A binder for this site on a GrpB family protein from Pseudomonadota had to reconcile different kinds of chemistry. The target presented nonpolar helical surfaces alongside charged side chains and loops with exposed backbone. Covering the nonpolar parts meant displacing water without leaving the neighboring polar groups short of partners.

Target sequence: MALTSKITPYNPTWPARFLADKPLIASAFGDELIAIQHIGSTSVPGLAAKPEIDVLIEVHDHCNASARDEVLMGLGYVRGSDLSEGHHFYRRNVDGIRTHKLHACARGHLAITQMLGFRDLLRCNASMRQQYEALKLQLESSNTGGMAEYLEKKSPFIIAALLHAGISIPG

The starting design was a minibinder of 83 residues with three helices: QSARASARAFYKKISEVLQEYLEELRRRREDGELSEEEVEERRKSAIRIFAYYMKQYIRLLAARQSKDATEDSVDSFEALLKF

Modelled complex:
């Protein structure tokens, strides 16, 4: 079965869904929690997106990951494979459909800057937002190469956007 | 078609983006818009971004070629270039 929804027009209730989820997600963390932020396409007003709530969780470290994973699992967030060192990934599915992705990243991880930087660019630049939307819709309608083709087509766009905006990736 | 061919094509594509950016940095330095320090800082950041995307693409290709690839492993790498 497919685990993804199709792209829909922007739904103004998406921020409220994130805000409702935030305190429940925060309950899985202790003093290591730095921030919980709405990221990805649903965090960008006016951007068509799959109706998936993406969440970035910044932590000081992952020392308490086992306890946190247990609480998150009880909330329906199942831990997947780590995306890179220090970047933990969780998903939530309802009836086989992806509804949420959580990204728990240790402070200083490149993904934090990338995800927030790209989100902020799309929030502030309507032309870039429209171009990105068109790219996503084109990929959804014509993508036969799976995730590799998806990354091949999206990565140059995202990289160029981050670079030309002057967004620094900490060393 | 092959993983090596795919990796080379991806490298070429994002290298073109990087080269265009580095040329823009040089122009802005020559025009006085950026200092030498600002150019060097942006150049280092660009190289880190390039390396990050190249690394994640190679990891995705490796995961897709595994005979034991699972929905979880593919799904996790689907998130790598998220928004």
């Amino acid at each position: 079965m497919a685990l993804t929804s199709k792209i829909t027009p922007y739904n103004p209730t998406w921020p409220a869904r994130f805000l409702a989820d935030k305190p429940l997600i925060a309950s899985a963390f202790g003093d290591e929690l730095i921030a919980i932020q709405h990221i990805g396409s649903t965090s960008v007003p006016g951007l068509a997106a799959k109706p998936e709530i993406d969440v970035l969780i910044e932590v000081h470290d992952h020392c308490n990951a086992s306890a946190r994973d247990e609480v998150l699992m009880g909330l329906g967030y199942v831990r997947g494979s780590d995306l890179s060192e220090g970047h933990h990934f969780y998903r939530r599915n309802v009836d086989g459909i992806r509804t949420h992705k959580l990204h728990a990243c240790a402070r200083g991880h490149l993904a934090i800057t990338q995800m927030l930087g790209f989100r902020d660019l799309l929030r502030c630049n309507a032309s870039m937002r429209q171009q990105y939307e068109a790219l996503k819709l084109q990929l959804e309608s014509s993508n036969t190469g799976g995730m590799a083709e998806y990354l091949e087509k999206k990565s140059p766009f995202i990289i160029a956007a981050l670079l030309h905006a002057g967004i620094s990736i900490p060393g | 078609q092959s993983a090596r061919a795919s990796a080379r094509a991806f490298y070429k594509k994002i290298s073109e983006v990087l080269q265009e950016y580095l040329e823009e940095l040089r122009r802005r330095r020559e025009d006085g818009e950026l200092s030498e320090e600002e150019v060097e800082e942006r150049r280092k950041s660009a190289i880190r971004i390039f390396a990050y995307y190249m690394k994640q693409y190679i990891r995705l290709l490796a995961a897709r070629q595994s005979k034991d690839a699972t929905e979880d492993s593919v799904d996790s790498f689907e998130a790598l270039l998220k928004f």

All structures and binding effects described here were computed, and none was checked by experiment. Each mutant was made from the current lead, initially the starting design, and compared with it. Mutations always refer to the binder.

## Mutant 1: Y21I+F83E

Binder Y21, in the first helix, lay against target L163 and H164 and hydrogen-bonded to the L163 backbone. F83, the binder's last residue, rested on target G40 and F118.

Y21I+F83E ranked far worse and was dropped. The model could not place it reliably, so no new contacts could be read. Isoleucine lacks tyrosine's hydroxyl, and glutamate put a charge where a ring had met nonpolar surface. Either change could have been responsible.

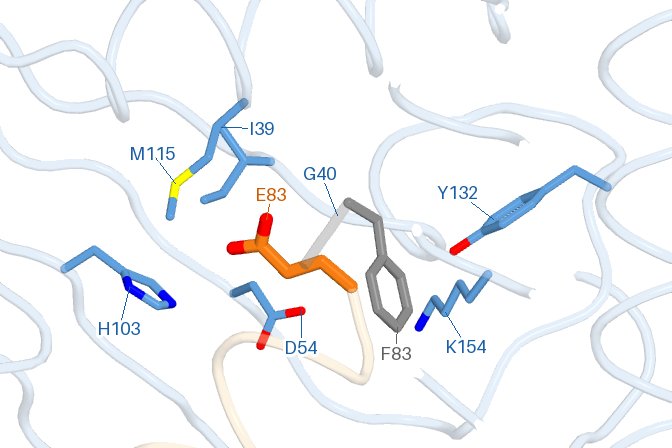
F83E is shown among target residues including G40, M115 and Y132, with the old side chain gray, the new one orange and the target's residues blue. Each close-up shows one of several predicted models, with close polar atoms joined by dashes; the text counts only contacts that most of the models share.

## Mutant 2: F10W+L81A

In the binder's first helix, F10 contacted target E152 and S155, while L81 in its tail leaned on target L151.

The pair was predicted to impair binding and was not kept. W10 touched target L151 and hydrogen-bonded to its backbone and to S155. A81 met target M147 and Y150 instead of L151, and binder V17 lost target P156. The larger ring and shortened tail residue may have shifted the fit at a cost the new bonds did not repay.

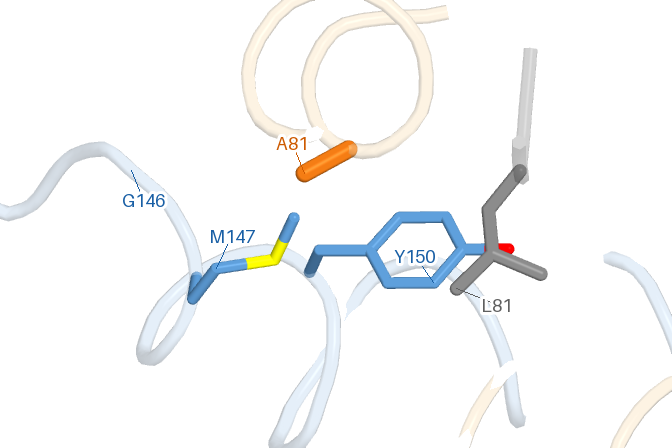
L81A is shown near target G146, M147 and Y150, with the old binder laid onto the new pose.

## Mutant 3: E71Q

Binder E71, in the third helix, only grazed target L3.

Replacing it with glutamine left the ranking essentially unchanged, and the starting design remained the current lead. Q71 reached target M1, and binder Y52 picked up target A111. The charge at this peripheral position apparently mattered little.

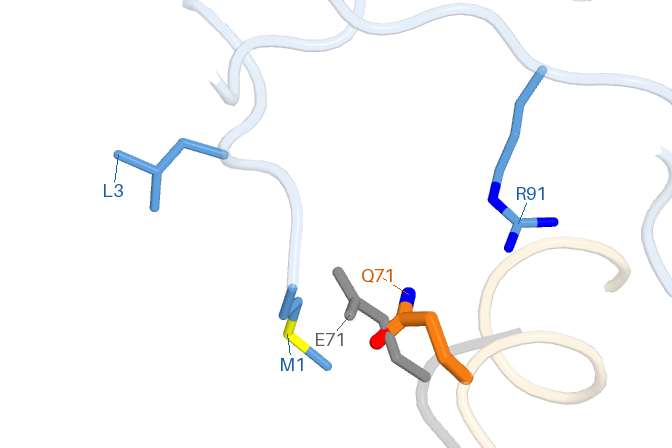
E71Q is shown with target M1, L3 and R91.

## Mutant 4: S45M+S76Y+E78I

Binder S45, in the second helix, touched target S168 and hydrogen-bonded to the backbone of I169. In the third helix, S76 bonded to the backbone of target S81 and contacted F89, while E78 lay against target M147.

Together these mutations were expected to hurt, and they were discarded. No dependable complex emerged. Both serines had been small partners for the target's backbone, a role that bulkier residues might fill poorly, although E78I could also have contributed.

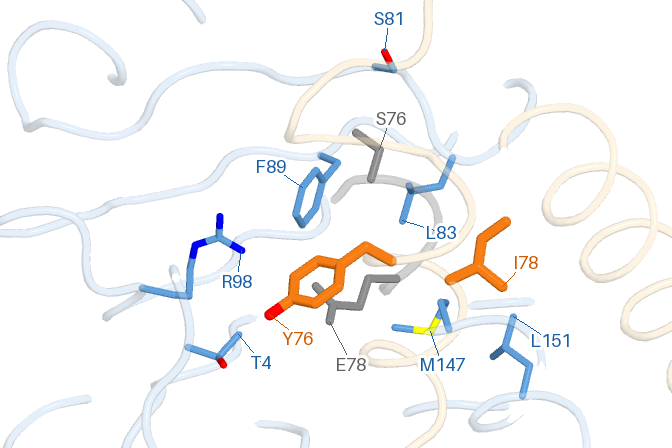
S76Y and E78I are shown near target S81, F89 and M147, with the mutant laid onto the earlier design's pose.

## Mutant 5: Y53F+L60I

Both positions lay in the binder's second helix. Y53 contacted target Q114, S155 and I159 and hydrogen-bonded to Q114, while L60 touched target M147.

This mutant ranked about level with the current lead and did not replace it. F53 lost the hydrogen bond but kept those neighbors and added target I158. I60 reached target L151 as well as M147. Either the hydroxyl was worth little, or the added nonpolar contact offset its loss.

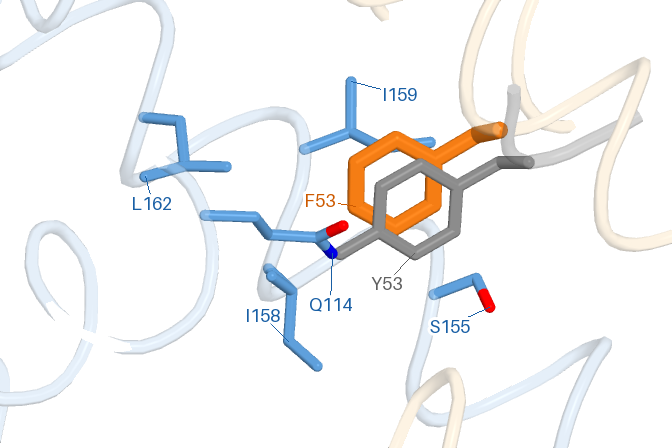
Y53F is shown with target Q114, S155, I158, I159 and L162.

## Mutant 6: D72I

Binder D72, in the third helix, sat against target G80 and R91, forming a salt bridge with R91 and a hydrogen bond to the backbone of target S81.

Isoleucine here was predicted to impair binding severely and was rejected. The binder's placement became uncertain. Since this was a lone mutation, the loss could be assigned to position 72, where a branched hydrocarbon probably suited the polar surroundings poorly and could make neither side-chain interaction.

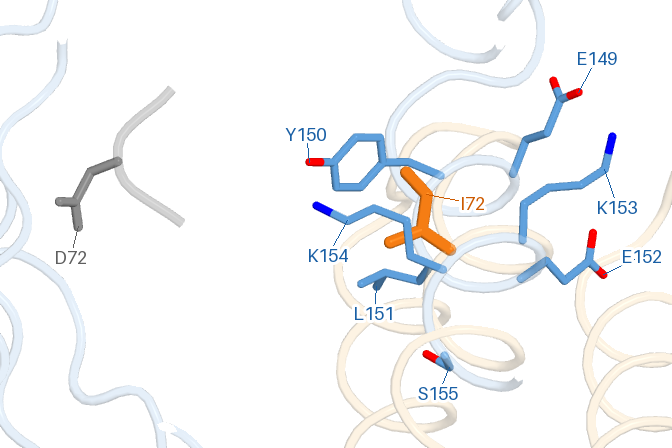
D72I is shown with target residues E149 through S155, with the mutant laid onto the earlier design's pose.

## Mutant 7: K13V+Y52W+E78Q

Binder K13, in the first helix, had only slight contact with target P156. Y52, in the second, rested on target L110, and E78 on target M147.

The combination ranked worse and went no further. V13 settled against P156, Q78 kept M147, and W52 spread from L110 to target Q114, which binder Y53 no longer lay against. The indole may have crowded its neighbor, but the contacts did not single out a cause.

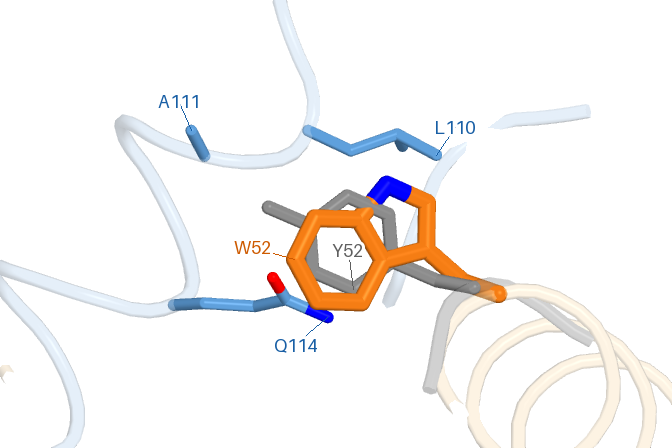
Y52W is shown with target L110, A111 and Q114.

## Mutant 8: S45L+Y53L+D75E

Binder S45 bonded to the backbone of target I169, and Y53 lay across target Q114, S155 and I159. D75, in the third helix, formed salt bridges with target R91 and R98.

These changes were expected to hurt badly, leaving the current lead in place. The model found no trustworthy arrangement. Losing the serine hydroxyl, removing the aromatic ring and lengthening the acid were all plausible causes. Both mutants with a large nonpolar residue at 45 had fared poorly, though neither tested it alone.

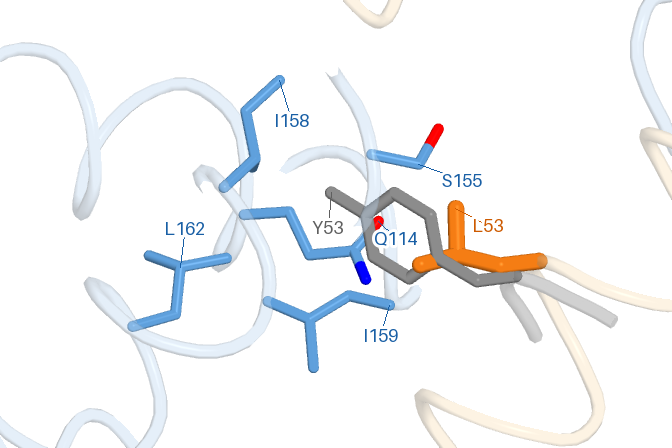
Y53L is shown with target Q114, S155, I158, I159 and L162.

## Mutant 9: E78Q

Binder E78, which contacted target M147, was changed to glutamine on its own.

Predicted binding hardly moved, and the mutation was not adopted. Q78 retained M147, a contact that presumably needed no charge. This suggested that the loss in mutant 7 came from K13V, Y52W or the combination.

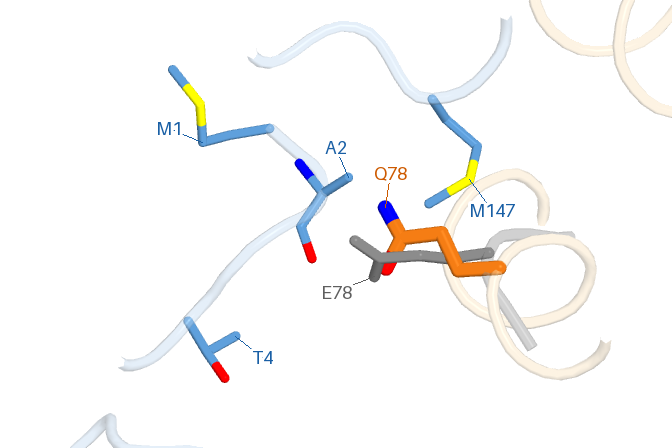
E78Q is shown with target M1, A2, T4 and M147.

## Mutant 10: R48E+Y52D+L80K

Binder R48, in the second helix, lay along target I169 and G171 and hydrogen-bonded to the I169 backbone. Y52 covered target L110, and L80, in the third helix, touched target L83.

The mutant ranked worse and was set aside. E48 scarcely reached I169, and K80 only brushed target L83, A111 and Q114. D52 still touched L110, while binder Y53 no longer lay against Q114. Glutamate could not replace arginine as a donor to backbone, and the other new charges faced largely nonpolar partners, so several penalties may have accumulated.

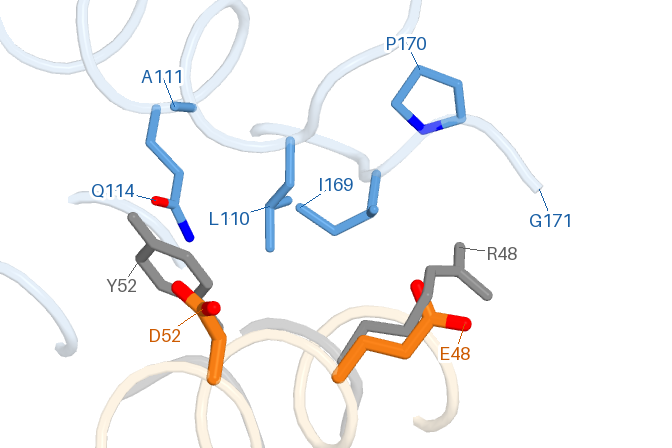
Y52D and R48E are shown with target residues including L110, Q114, I169 and G171.

## Mutant 11: K13R+L81D

Binder K13 sat at the margin of target P156, and L81 in the tail contacted target L151.

K13R+L81D was predicted to improve binding greatly and became the current lead. R13 formed a salt bridge with target E152. D81 stayed beside L151 while pairing with target K101 and K154, and binder L60 and R64 gained target A148. Matching charges to nearby opposite charges probably explained the gain, though neither mutation was tested alone. Binder D72 lost its salt bridge with target R91, which suggested that this pairing was dispensable.

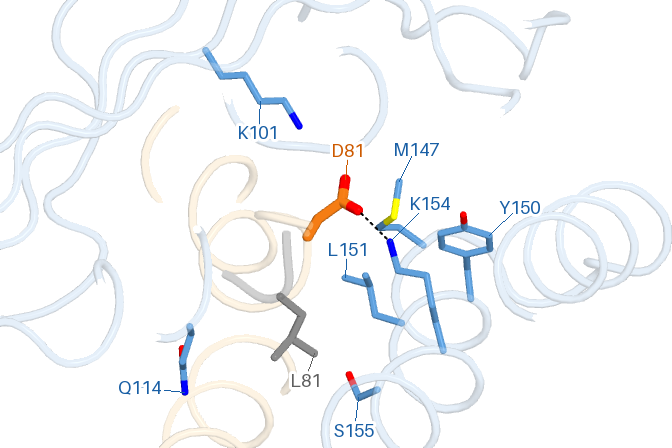
L81D is shown with target residues including K101, L151 and K154.

## Mutant 12: Y53W

In the current lead, binder Y53 contacted target S155 and I159 but no longer lay against Q114.

Tryptophan ranked better and was carried forward. W53 kept both contacts, extended to target I158 and hydrogen-bonded to target Q114. The indole seemed to combine the nonpolar reach seen with phenylalanine and the hydrogen bonding seen with the original tyrosine. Elsewhere, binder I49 gained target Q114 and L60 gained target L151, while F83 lost a backbone bond to target S41.

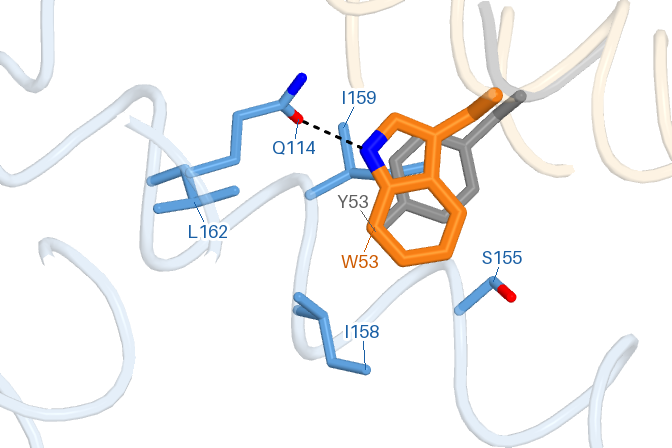
Y53W is shown with target Q114, S155, I158, I159 and L162.

## Mutant 13: D31S+A46G+Q56H

Binder D31, in the first helix, had no consistent target partner. In the second helix, A46 skimmed target L163, and Q56 hydrogen-bonded to the backbone of target L83.

The trio was expected to help, and all three mutations entered the current lead. S31 still had no steady partner, G46 remained marginal, and H56 lost the bond, only lightly touching target L83 and S84. The backbone of binder D72 gained a bond to target S81, but the new I49 and L60 contacts from mutant 12 disappeared. The contacts offered no clear explanation.

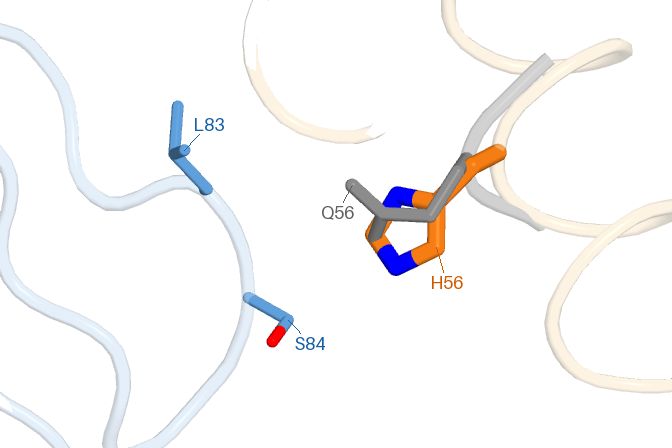
Q56H is shown with target L83 and S84.

## Mutant 14: W53Y

Binder W53, bonded to target Q114 and resting on S155, I158 and I159, was returned to tyrosine.

The reversal was predicted to impair binding, so tryptophan stayed. Y53 retained S155 and I159 but lost Q114 and I158. Binder S45 and R48 also lost their bonds to the target I169 backbone, although Y57 gained one to that of target A148. The result supported the inference that the indole spanned this patch better.

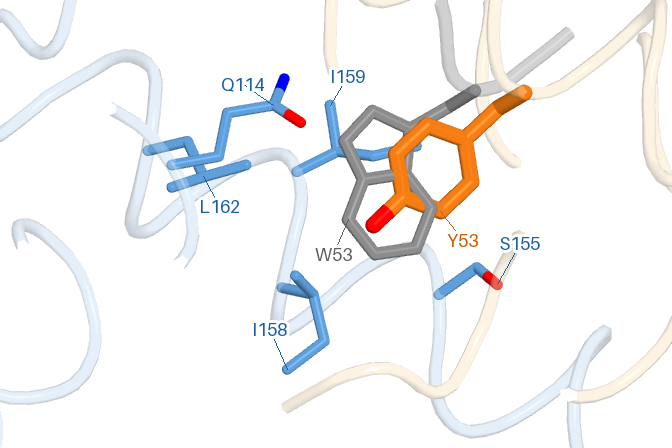
W53Y is shown with target Q114, S155, I158, I159 and L162.

## Mutant 15: D72R+A79G

In the binder's third helix, D72 hydrogen-bonded to target S81 through both backbone and side chain, and A79 touched target L83.

This pair ranked worse and was not retained. R72 contacted S81 without those bonds, and G79 made only glancing contact with target L83, F89 and H103. Binder D75 gained a bond to S81, but D81 lost its salt bridge with target K101. As with D72I, removing a short polar partner for S81 may have been costly, though glycine could also have loosened the helix.

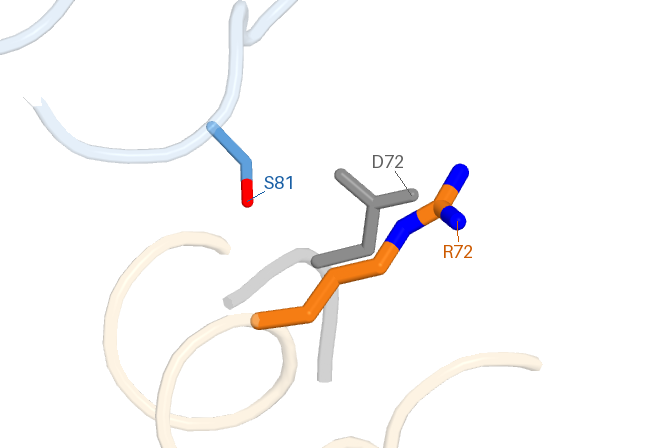
D72R is shown with target S81.

## What the target favored

The best design was mutant 13, carrying K13R+D31S+A46G+Y53W+Q56H+L81D. It ranked far better than the starting design, with a confidently modeled interface.

Final sequence: QSARASARAFYKRISEVLQEYLEELRRRRESGELSEEEVEERRKSGIRIFAYWMKHYIRLLAARQSKDATEDSVDSFEALDKF

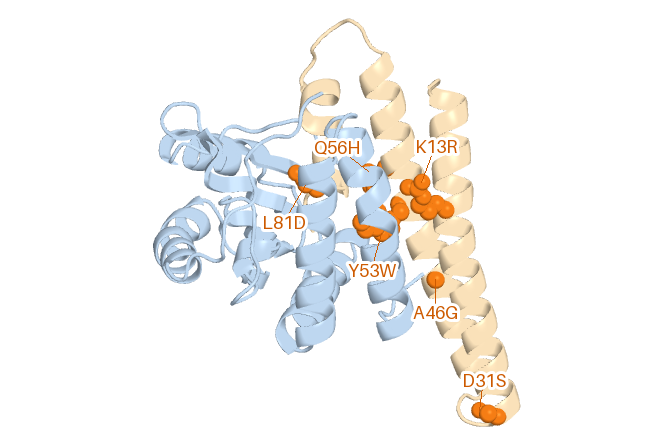
The whole final complex is shown with the target pale blue, the binder pale orange and the side chains that differ from the start as orange spheres.

The predictions favored nonpolar coverage of the target helix bearing I159 and L163, supplied by binder I14, V17, L18, Y21 and I49. The clearest preference was for tryptophan at binder 53, which covered target I158 and I159 while donating a hydrogen bond to Q114. Aromatic residues at binder 10, 21, 52 and 83 also carried the interface, although they were only ever changed alongside other positions.

Around that core, the models favored well-placed polar groups. Binder D81 paired with target K50, K101 and K154 in the final complex, while D75 paired with target R91, and E78 with target R98 and K101. Binder D72 bonded to target S81, and S45 and R48 to the backbone of target I169. Binder R13 arrived with a large predicted gain, but it ended up against target P156 without its E152 salt bridge, leaving its contribution uncertain.

The predictions argued most directly against isoleucine at binder 72 and a return to tyrosine at 53. With less certainty, they disfavored bulky replacements for binder S45 and S76, and charges in place of Y52, L80 or F83. A new charge appeared most useful where the target had an opposite charge within reach.